# Side-chain changes in a minibinder against a bacterial phosphonate-transporting ATPase

The target is a bacterial phosphonate-transporting ATPase.

Target sequence: MSEKIIELENIQKVYKSGTLETVVLRGISFVINKGEFASIMAPSGSGKTTLMNIIGLLDRPTGGKYFLDNKEVSKLSDNELAHLRNQYIGFIFQQFHLLPDLTAIENVLLPSVYAKNPPPDIKDRAKKYLETVGLGERLNFYPSELSGGQQQRVAIARSLINSPKLILADEPTGNLDPQSGMEILSVFQKLNEEGITILMVTHSPEIALFTKKVITLSFGKVLKEDIVKNPKSAQEELQKMYVINT

Starting binder: RLEEVEEVKKKIRSSKVLTDSERSSYMEYLSYLKLLLENGNEEMFEKILNYFKKKAKEAEEKEKQ

The two are predicted to dock like this:
């Protein structure tokens, strides 16, 4: 029996401003299982950012139930949510959002600094994750000294440092040139092959085909869920690009 | 101290010039500031708070243009 990481039951979100109500999520239900690489495909304005924030414990639903690793999270205090978010969820954003005054390795370590007693080997772990994403020679570089693709690789390593149960990525290739974007997808596919659960939010149908499951949103509802039987291989796409560049 | 955090959060939440992605990322950073104080990590608390105070101020200045 597959072990669930995310279970949403009729998730609703309404924003109120004075007498104005804006309904953004109209009853979202789906499951993400351990080890899945899934995407949420949605056009702009369809509620994808709101949904990503609820899944990421940055916002609360107005209605419905959310279970993260079989625990209903709607009843937790803000402090409990912050602890759970720090330990369970690795975030990756479209614009990287590295702190500019921290080096690559210092940015990777940052989520462990929020914890009271980080493991004594945490610095070695950060180095190993940066080596895994191809930045072993740039541990002490600042974000201004890194390309966009390299900054995103730092953000990926940062997302892994606390051994999260879920990587949650919001448009992770959206600011990258096609080759750099494909390199990021290749890193995600490798991490997923190692058993890491990844949920990626994108508006691009082409990018969604690199995942194994696609959840399509429309107007605050799940329109459909599709299984991608033969996901595209980012490594194969990169090999085609390397031939052109050589 | 925590009052300053809430003031910055309010400015970030209500900004008309930040993208949804920027707002989400900034709110994530700000959400951990209380944990840093509880853990006694005042140096990192001040560094992060001051960075996002600057971001909030930059966003306000853009709205006035």
């Amino acid at each position: 029996m597959s072990e669930k990481i995310i279970e949403l039951e009729n998730i609703q979100k309404v924003y109120k401003s004075g007498t104005l109500e804006t309904v953004v999520l109209r009853g979202i239900s789906f499951v993400i299982n351990k080890g899945e690489f899934a995407s949420i495909m949605a056009p702009s304005g369809s509620g994808k950012t709101t949904l990503m924030n609820i899944i990421g414990l940055l916002d609360r639903p107005t209605g419905g139930k959310y279970f993260l690793d079989n625990k209903e999270v709607s009843k937790l205090s803000d402090n409990e949510l912050a602890h759970l978010r720090n330990q369970y969820i690795g975030f990756i954003f479209q614009q990287f959002h590295l702190l500019p005054d921290l080096t690559a390795i210092e940015n990777v370590l940052l989520p462990s600094v929020y914890a009271k007693n980080p493991p004594p080997d945490i610095k070695d772990r950060a180095k190993k994750y940066l080596e895994t994403v191809g930045l072993g020679e740039r541990l002490n570089f600042y974000p201004s000294e890194l390309s966009g693709g390299q900054q995103q690789r730092v953000a990926i390593a940062r997302s892994l440092i606390n051994s999260p149960k879920l990587i949650l990525a919001d448009e992770p290739t959206g600011n990258l040139d096609p080759q750099s974007g494909m390199e990021i997808l290749s890193v995600f596919q490798k991490l997923n092959e190692e058993g890491i659960t990844i949920l990626m939010v994108t508006h691009s149908p082409e990018i969604a085909l690199f995942t194994k499951k696609v959840i399509t949103l429309s107007f605050g509802k799940v329109l459909k869920e599709d299984i991608v039987k033969n996901p595209k291989s980012a490594q194969e796409e990169l090999q085609k690009m390397y031939v052109i560049n050589t | 101290r925590l009052e300053e955090v809430e003031e910055v959060k309010k400015k970030i939440r209500s900004s008309k010039v930040l993208t949804d992605s920027e707002r989400s990322s900034y709110m994530e950073y700000l959400s951990y500031l209380k944990l840093l104080l509880e853990n006694g990590n005042e140096e990192m608390f001040e560094k992060i708070l001051n960075y996002f105070k600057k971001k909030a101020k930059e966003a306000e200045e853009k709205e006035k243009q």

All structures and binding effects here are computed estimates, presumably reasonable but not measured.

## 1. Position 51

Y to G at position 51 left the binder's predicted hold on the target looser than that of the starting design, which remained the current lead. The ring, on the binder's third helix, had rested against the target's L99 and P100. Glycine kept no steady contact, probably leaving that nonpolar patch less covered.

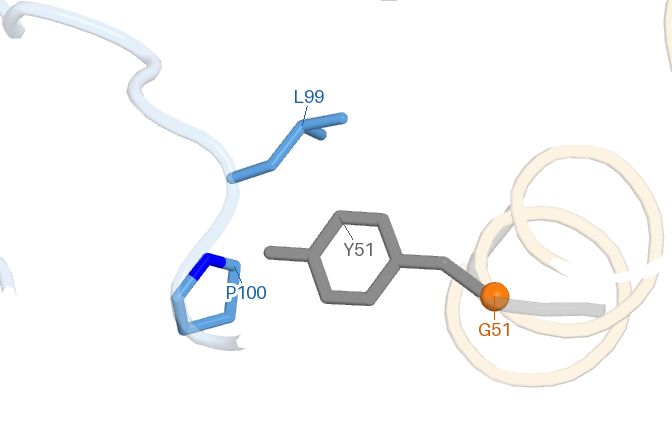
Y to G at binder position 51 near target L99 and P100, with the old side chain gray, the new residue orange and target residues blue. Each close-up shows one of several predicted models, with close polar atoms joined by dashes; the text follows the consensus of the predictions, so the two can differ.

## 2. Positions 22 and 32

With E to Y at position 22 and Y to L at position 32, both on the second helix, predicted binding came out far weaker than for the current lead. Y22 settled against the target's Q95 and H97. L32 touched the target's A82 and Y114 but gave up tyrosine's contacts with R85 and N86, including a hydrogen bond. Neither change was tested alone.

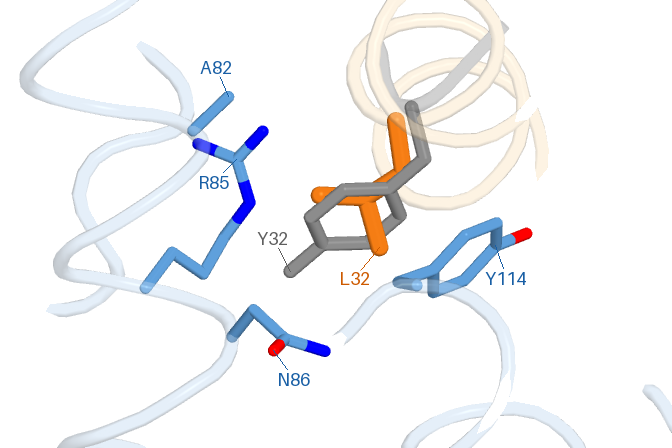
Y to L at binder position 32, with target A82, R85, N86 and Y114.

## 3. Position 36

Relative to the current lead, L to E at position 36 made the modelled interaction much weaker. Leucine had lain against the target's V113 and Y114, while glutamate kept only Y114. Placing a charge on this hydrophobic surface probably cost favorable contact with water.

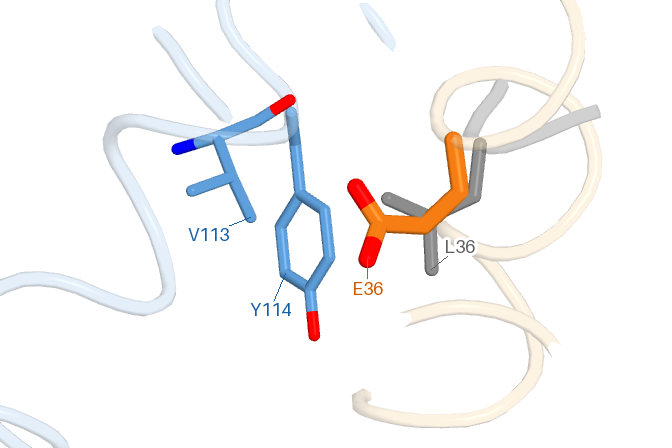
L to E at binder position 36, with target V113 and Y114.

## 4. Positions 20 and 38

Introduced into the current lead, D to E at position 20 and E to Q at position 38 produced a predicted loss in binding. E20 still met the target's T49, while Q38 lost a marginal contact with its N79. Among other rearrangements, the binder's E28 left the target's L58 and F91, which may have contributed.

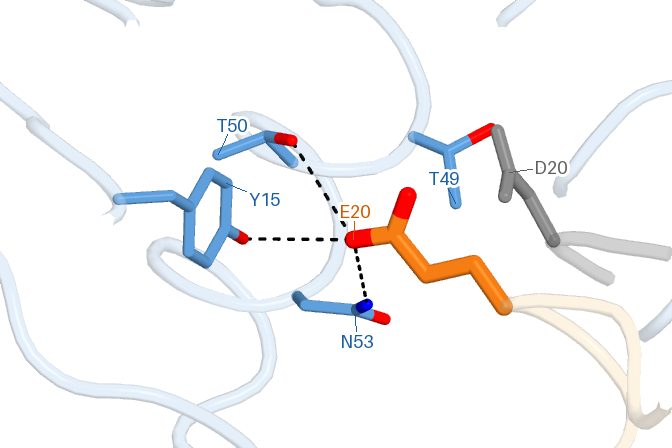
D to E at binder position 20, with target Y15, T49, T50 and N53.

## 5. Positions 28 and 38

E to P at position 28 and E to Y at position 38 left the computed hold far looser than the current lead's. P28 kept the target's L58 and F91 but lost F93, and Y38 found no lasting partner. Proline cannot donate a backbone hydrogen bond, so it may have strained the second helix.

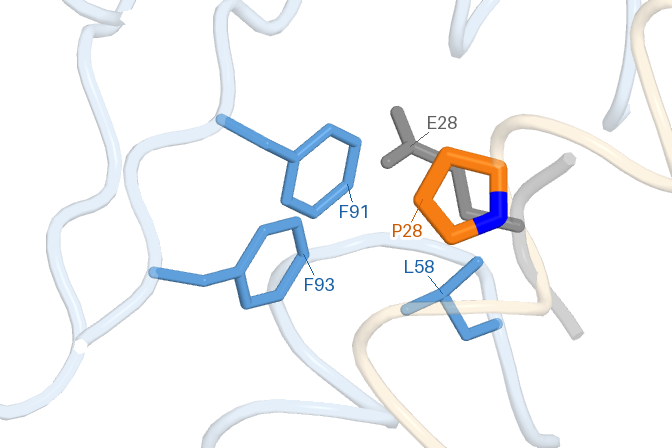
E to P at binder position 28, with target L58, F91 and F93.

## 6. Positions 25 and 36

With S to R at position 25 and L to A at position 36, predicted binding fell far below the current lead's. The model could not place this variant reliably, so its contacts are unknown. Crowding at the target's F93 and H97 and thinner packing at its V113 and Y114 are both plausible causes.

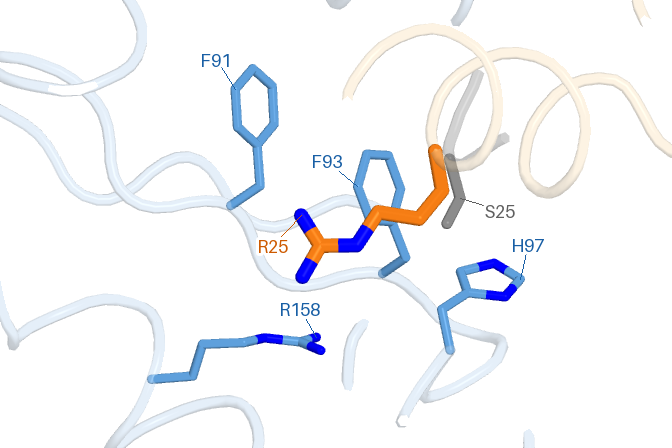
S to R at binder position 25, with target F91, F93, H97 and R158.

## 7. Position 24

Relative to the current lead, S to Q at position 24 made the predicted interaction neither stronger nor weaker, and the change was not kept. Serine's hydrogen bond to the target's N53 gave way to contact with its L58. The binder shifted, leaving the target's T49 but forming a salt bridge from its own E28 to the target's R85. Gains and losses apparently balanced.

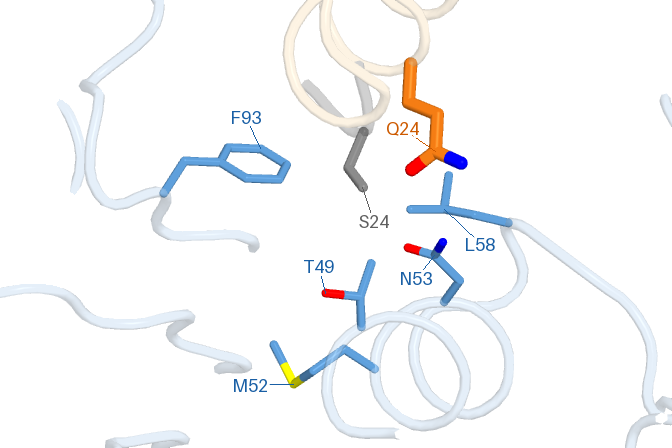
S to Q at binder position 24, with target T49, M52, N53, L58 and F93.

## 8. Positions 34 and 39

K to L at position 34 and N to Y at position 39 produced no net change in predicted binding, so the current lead stood. L34 leaned on the target's N79. Y39 spread across the target's H83 and Y114 through K116, retaining asparagine's hydrogen bond to the Y114 backbone and adding another. The binder's L36 slipped off the target's V113, perhaps offsetting this.

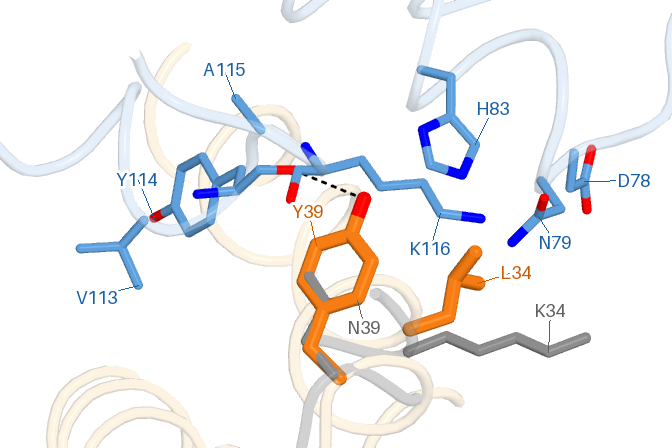
N to Y at binder position 39 and K to L at position 34, with target N79, H83 and V113 through K116.

## 9. Position 39

N to E at position 39 loosened the modelled hold compared with the current lead. Glutamate still touched the target's K116 but lost the hydrogen bond to its Y114 backbone. Unlike asparagine's amide, a carboxylate cannot donate to a backbone carbonyl, which may explain the loss.

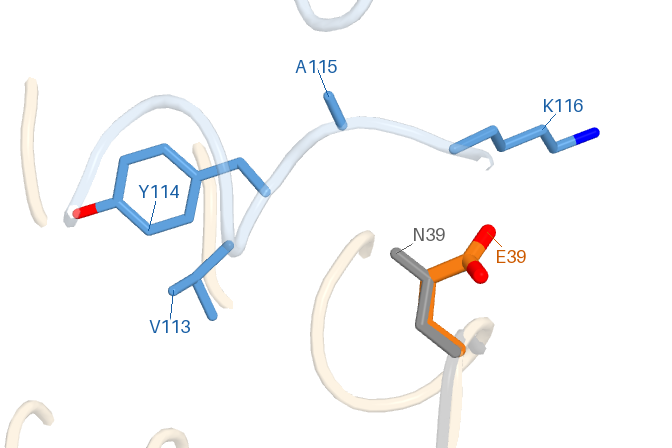
N to E at binder position 39, with target V113 through K116.

## 10. Position 24

With S to D at position 24, predicted binding came out weaker than for the current lead. Aspartate preserved the hydrogen bond to the target's N53 and reached its L58, but contacts with the target's F91, R85 and K116 lapsed elsewhere. A charge held beside leucine may have been unfavorable.

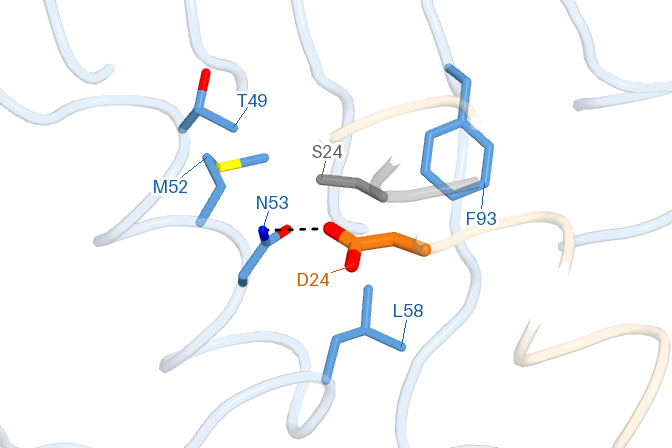
S to D at binder position 24, with target T49, M52, N53, L58 and F93.

## 11. Positions 22 and 25

Relative to the current lead, E to L at position 22 and S to Y at position 25 made the computed interaction far weaker. L22 only grazed the target's H97. Y25 kept the target's F93 and H97 and hydrogen-bonded to the H97 backbone, but the binder's Y29 lost its own bond there. The larger ring may have displaced its neighbors.

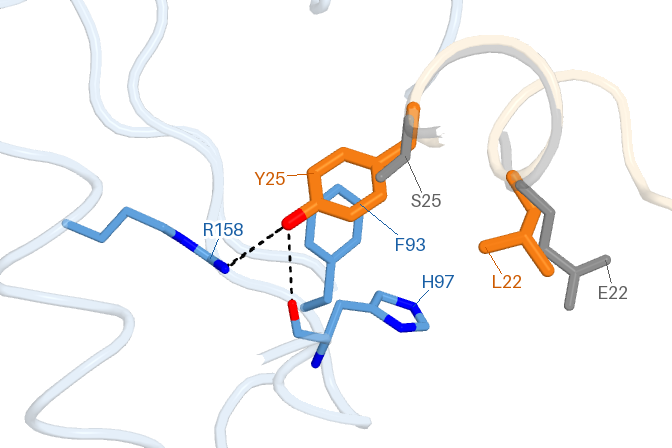
S to Y at binder position 25 and E to L at position 22, with the old binder laid onto the new pose near target F93, H97 and R158.

## 12. Positions 28 and 32

Introduced together, E to Y at position 28 and Y to A at position 32 produced a predicted gain in binding, and this variant became the current lead. Y28 met the same target residues as glutamate, L58, F91 and F93, with a ring presumably better suited to them. A32 kept only the target's Y114, while the binder's L35 took up contact with the target's N86. Shrinking one side chain may have made room for the other, but neither earns the credit alone.

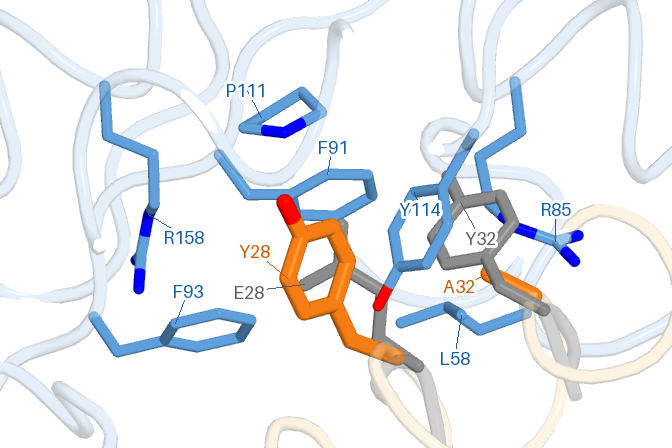
E to Y at binder position 28 and Y to A at position 32, with target L58, R85, F91, F93 and Y114.

## 13. Positions 20 and 24

D to L at position 20 and S to H at position 24 left the predicted hold much looser than the new lead's. L20 abandoned the target's T49 and merely brushed its T50, while H24 still hydrogen-bonded to its N53. This polar corner may prefer aspartate, though the contacts hardly explain so large a drop.

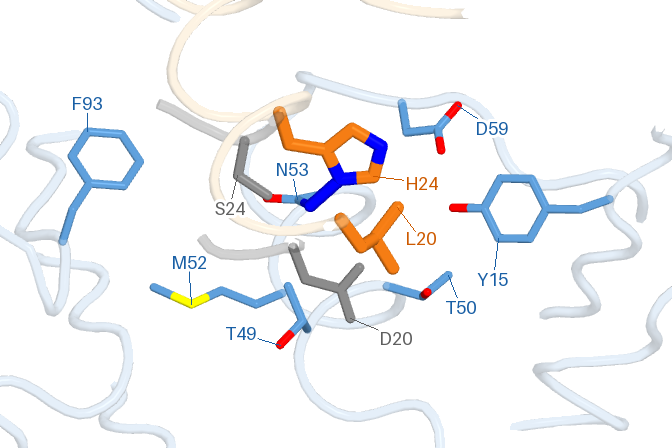
S to H at binder position 24 and D to L at position 20, with target T49, T50 and N53.

## 14. Position 25

With S to A at position 25, predicted binding came out stronger, and the change was carried into the current lead. Alanine stayed against the target's F93 and H97 despite losing serine's hydrogen bond to H97, and the binder's Y26 joined in on that histidine. A small, helix-favoring methyl group probably suited these rings better than a hydroxyl.

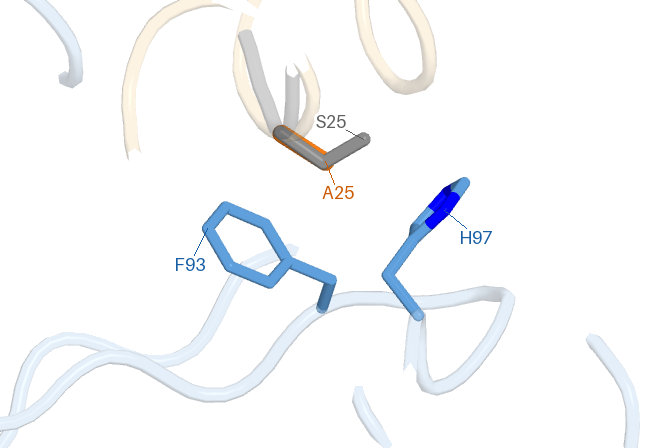
S to A at binder position 25, with target F93 and H97.

## 15. Position 47

Relative to the current lead, K to F at position 47 made the modelled interaction neither stronger nor weaker, and it was set aside. Lysine, on the third helix, had skimmed the target's D101 and L102, and phenylalanine pressed against both. Better packing may have been cancelled by removing a positive charge near the aspartate.

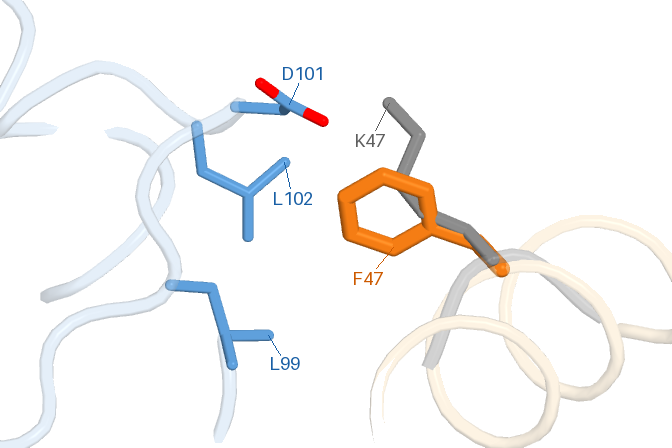
K to F at binder position 47, with target L99, D101 and L102.

## 16. Positions 32 and 39

A to N at position 32 and N to K at position 39 produced no net change in computed binding, and the current lead stayed. N32 kept the target's Y114 and added a hydrogen bond to its R85. K39 bonded to the target's backbone only at A115, whereas asparagine in this lead also reached V113 and Y114. The effects may have cancelled.

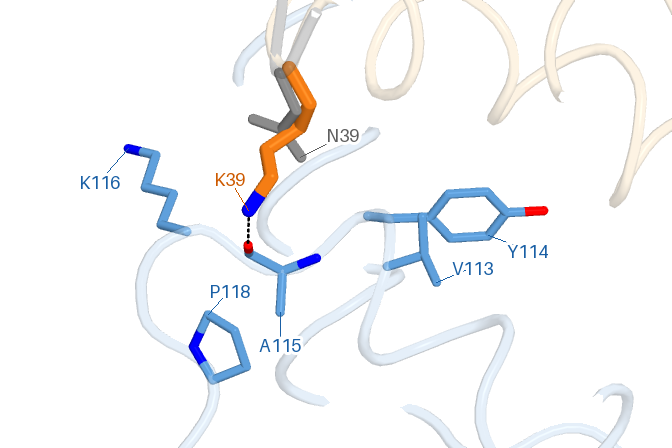
N to K at binder position 39, with target V113 through K116 and P118.

## 17. Positions 25 and 34

A to R at position 25 and K to L at position 34 left the predicted hold far looser than the current lead's. R25 gained hydrogen bonds to the target's Q95 and H97, but L34 drew back from its N79, and the binder's S31 lost a bond to the target's R85. Leucine at 34 had appeared in a neutral pair, so arginine's bulk was the likelier cause.

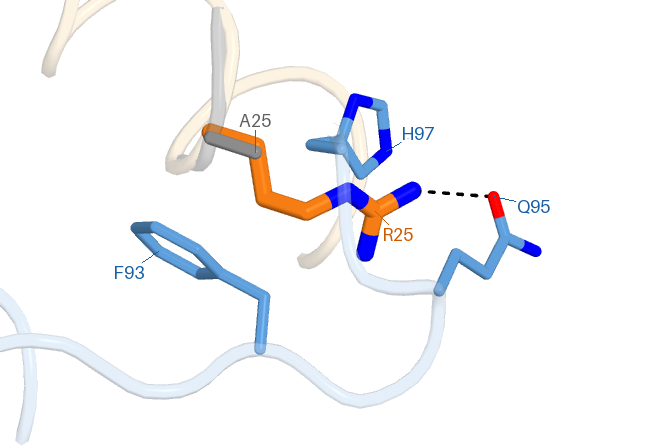
A to R at binder position 25, with target F93, Q95 and H97.

## 18. Position 32

With A to V at position 32, predicted binding came out far weaker than for the current lead. Valine still touched the target's Y114, and the binder's S31 only altered how it bonded to the target's R85, so the contacts explain little. Valine's branch close to the backbone may have crowded the site or disfavored the helix.

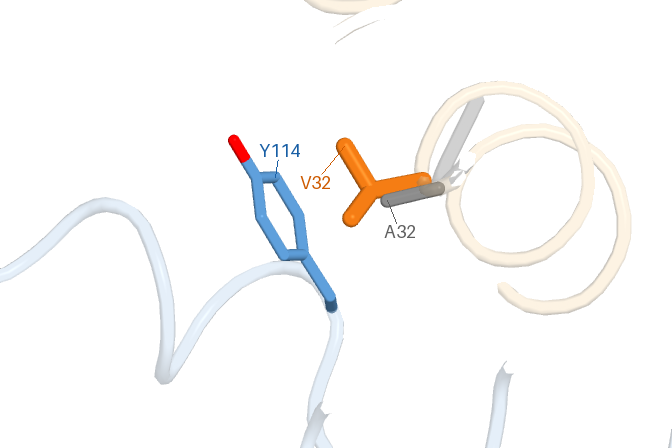
A to V at binder position 32, with target Y114.

## The final design and what the target favors

The best design was variant 14, carrying S to A at position 25, E to Y at position 28 and Y to A at position 32. It had a confidently modelled interface and was predicted to bind far better than the start.

Final binder: RLEEVEEVKKKIRSSKVLTDSERSAYMYYLSALKLLLENGNEEMFEKILNYFKKKAKEAEEKEKQ

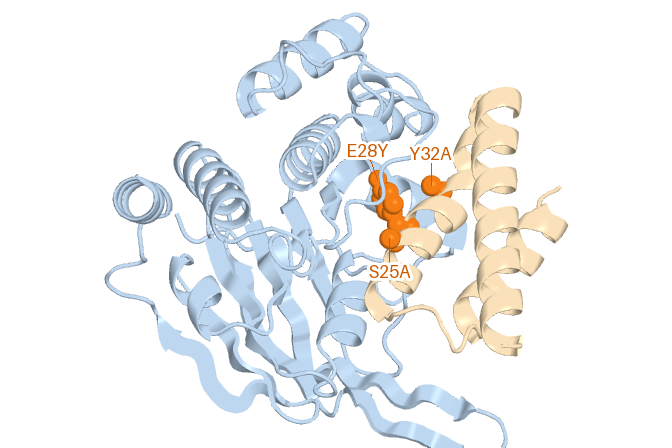
The final complex, with the target pale blue, the binder pale orange and the changed side chains as orange spheres.

The predictions favor a second helix that alternates large and small side chains along the interface: alanine at 25 against the target's F93 and H97, and tyrosine at 28 over its L58, F91 and F93, paired with alanine at 32 beside its Y114. The binder's Y29, never varied, both packed and hydrogen-bonded at the center. Hydrophobic cover is favored from leucine at 36 on the target's V113 and Y114, and from tyrosine at 51 on its L99 and P100. At the ends, the predictions support aspartate at 20, a neutral polar residue at 24 and a hydrogen-bond donor at 39.

They argue against acidic residues at 24, 36 and 39, valine at 32 and glycine at 51. From paired changes only, they also discourage bulk at 25, proline at 28 and leucine at 32.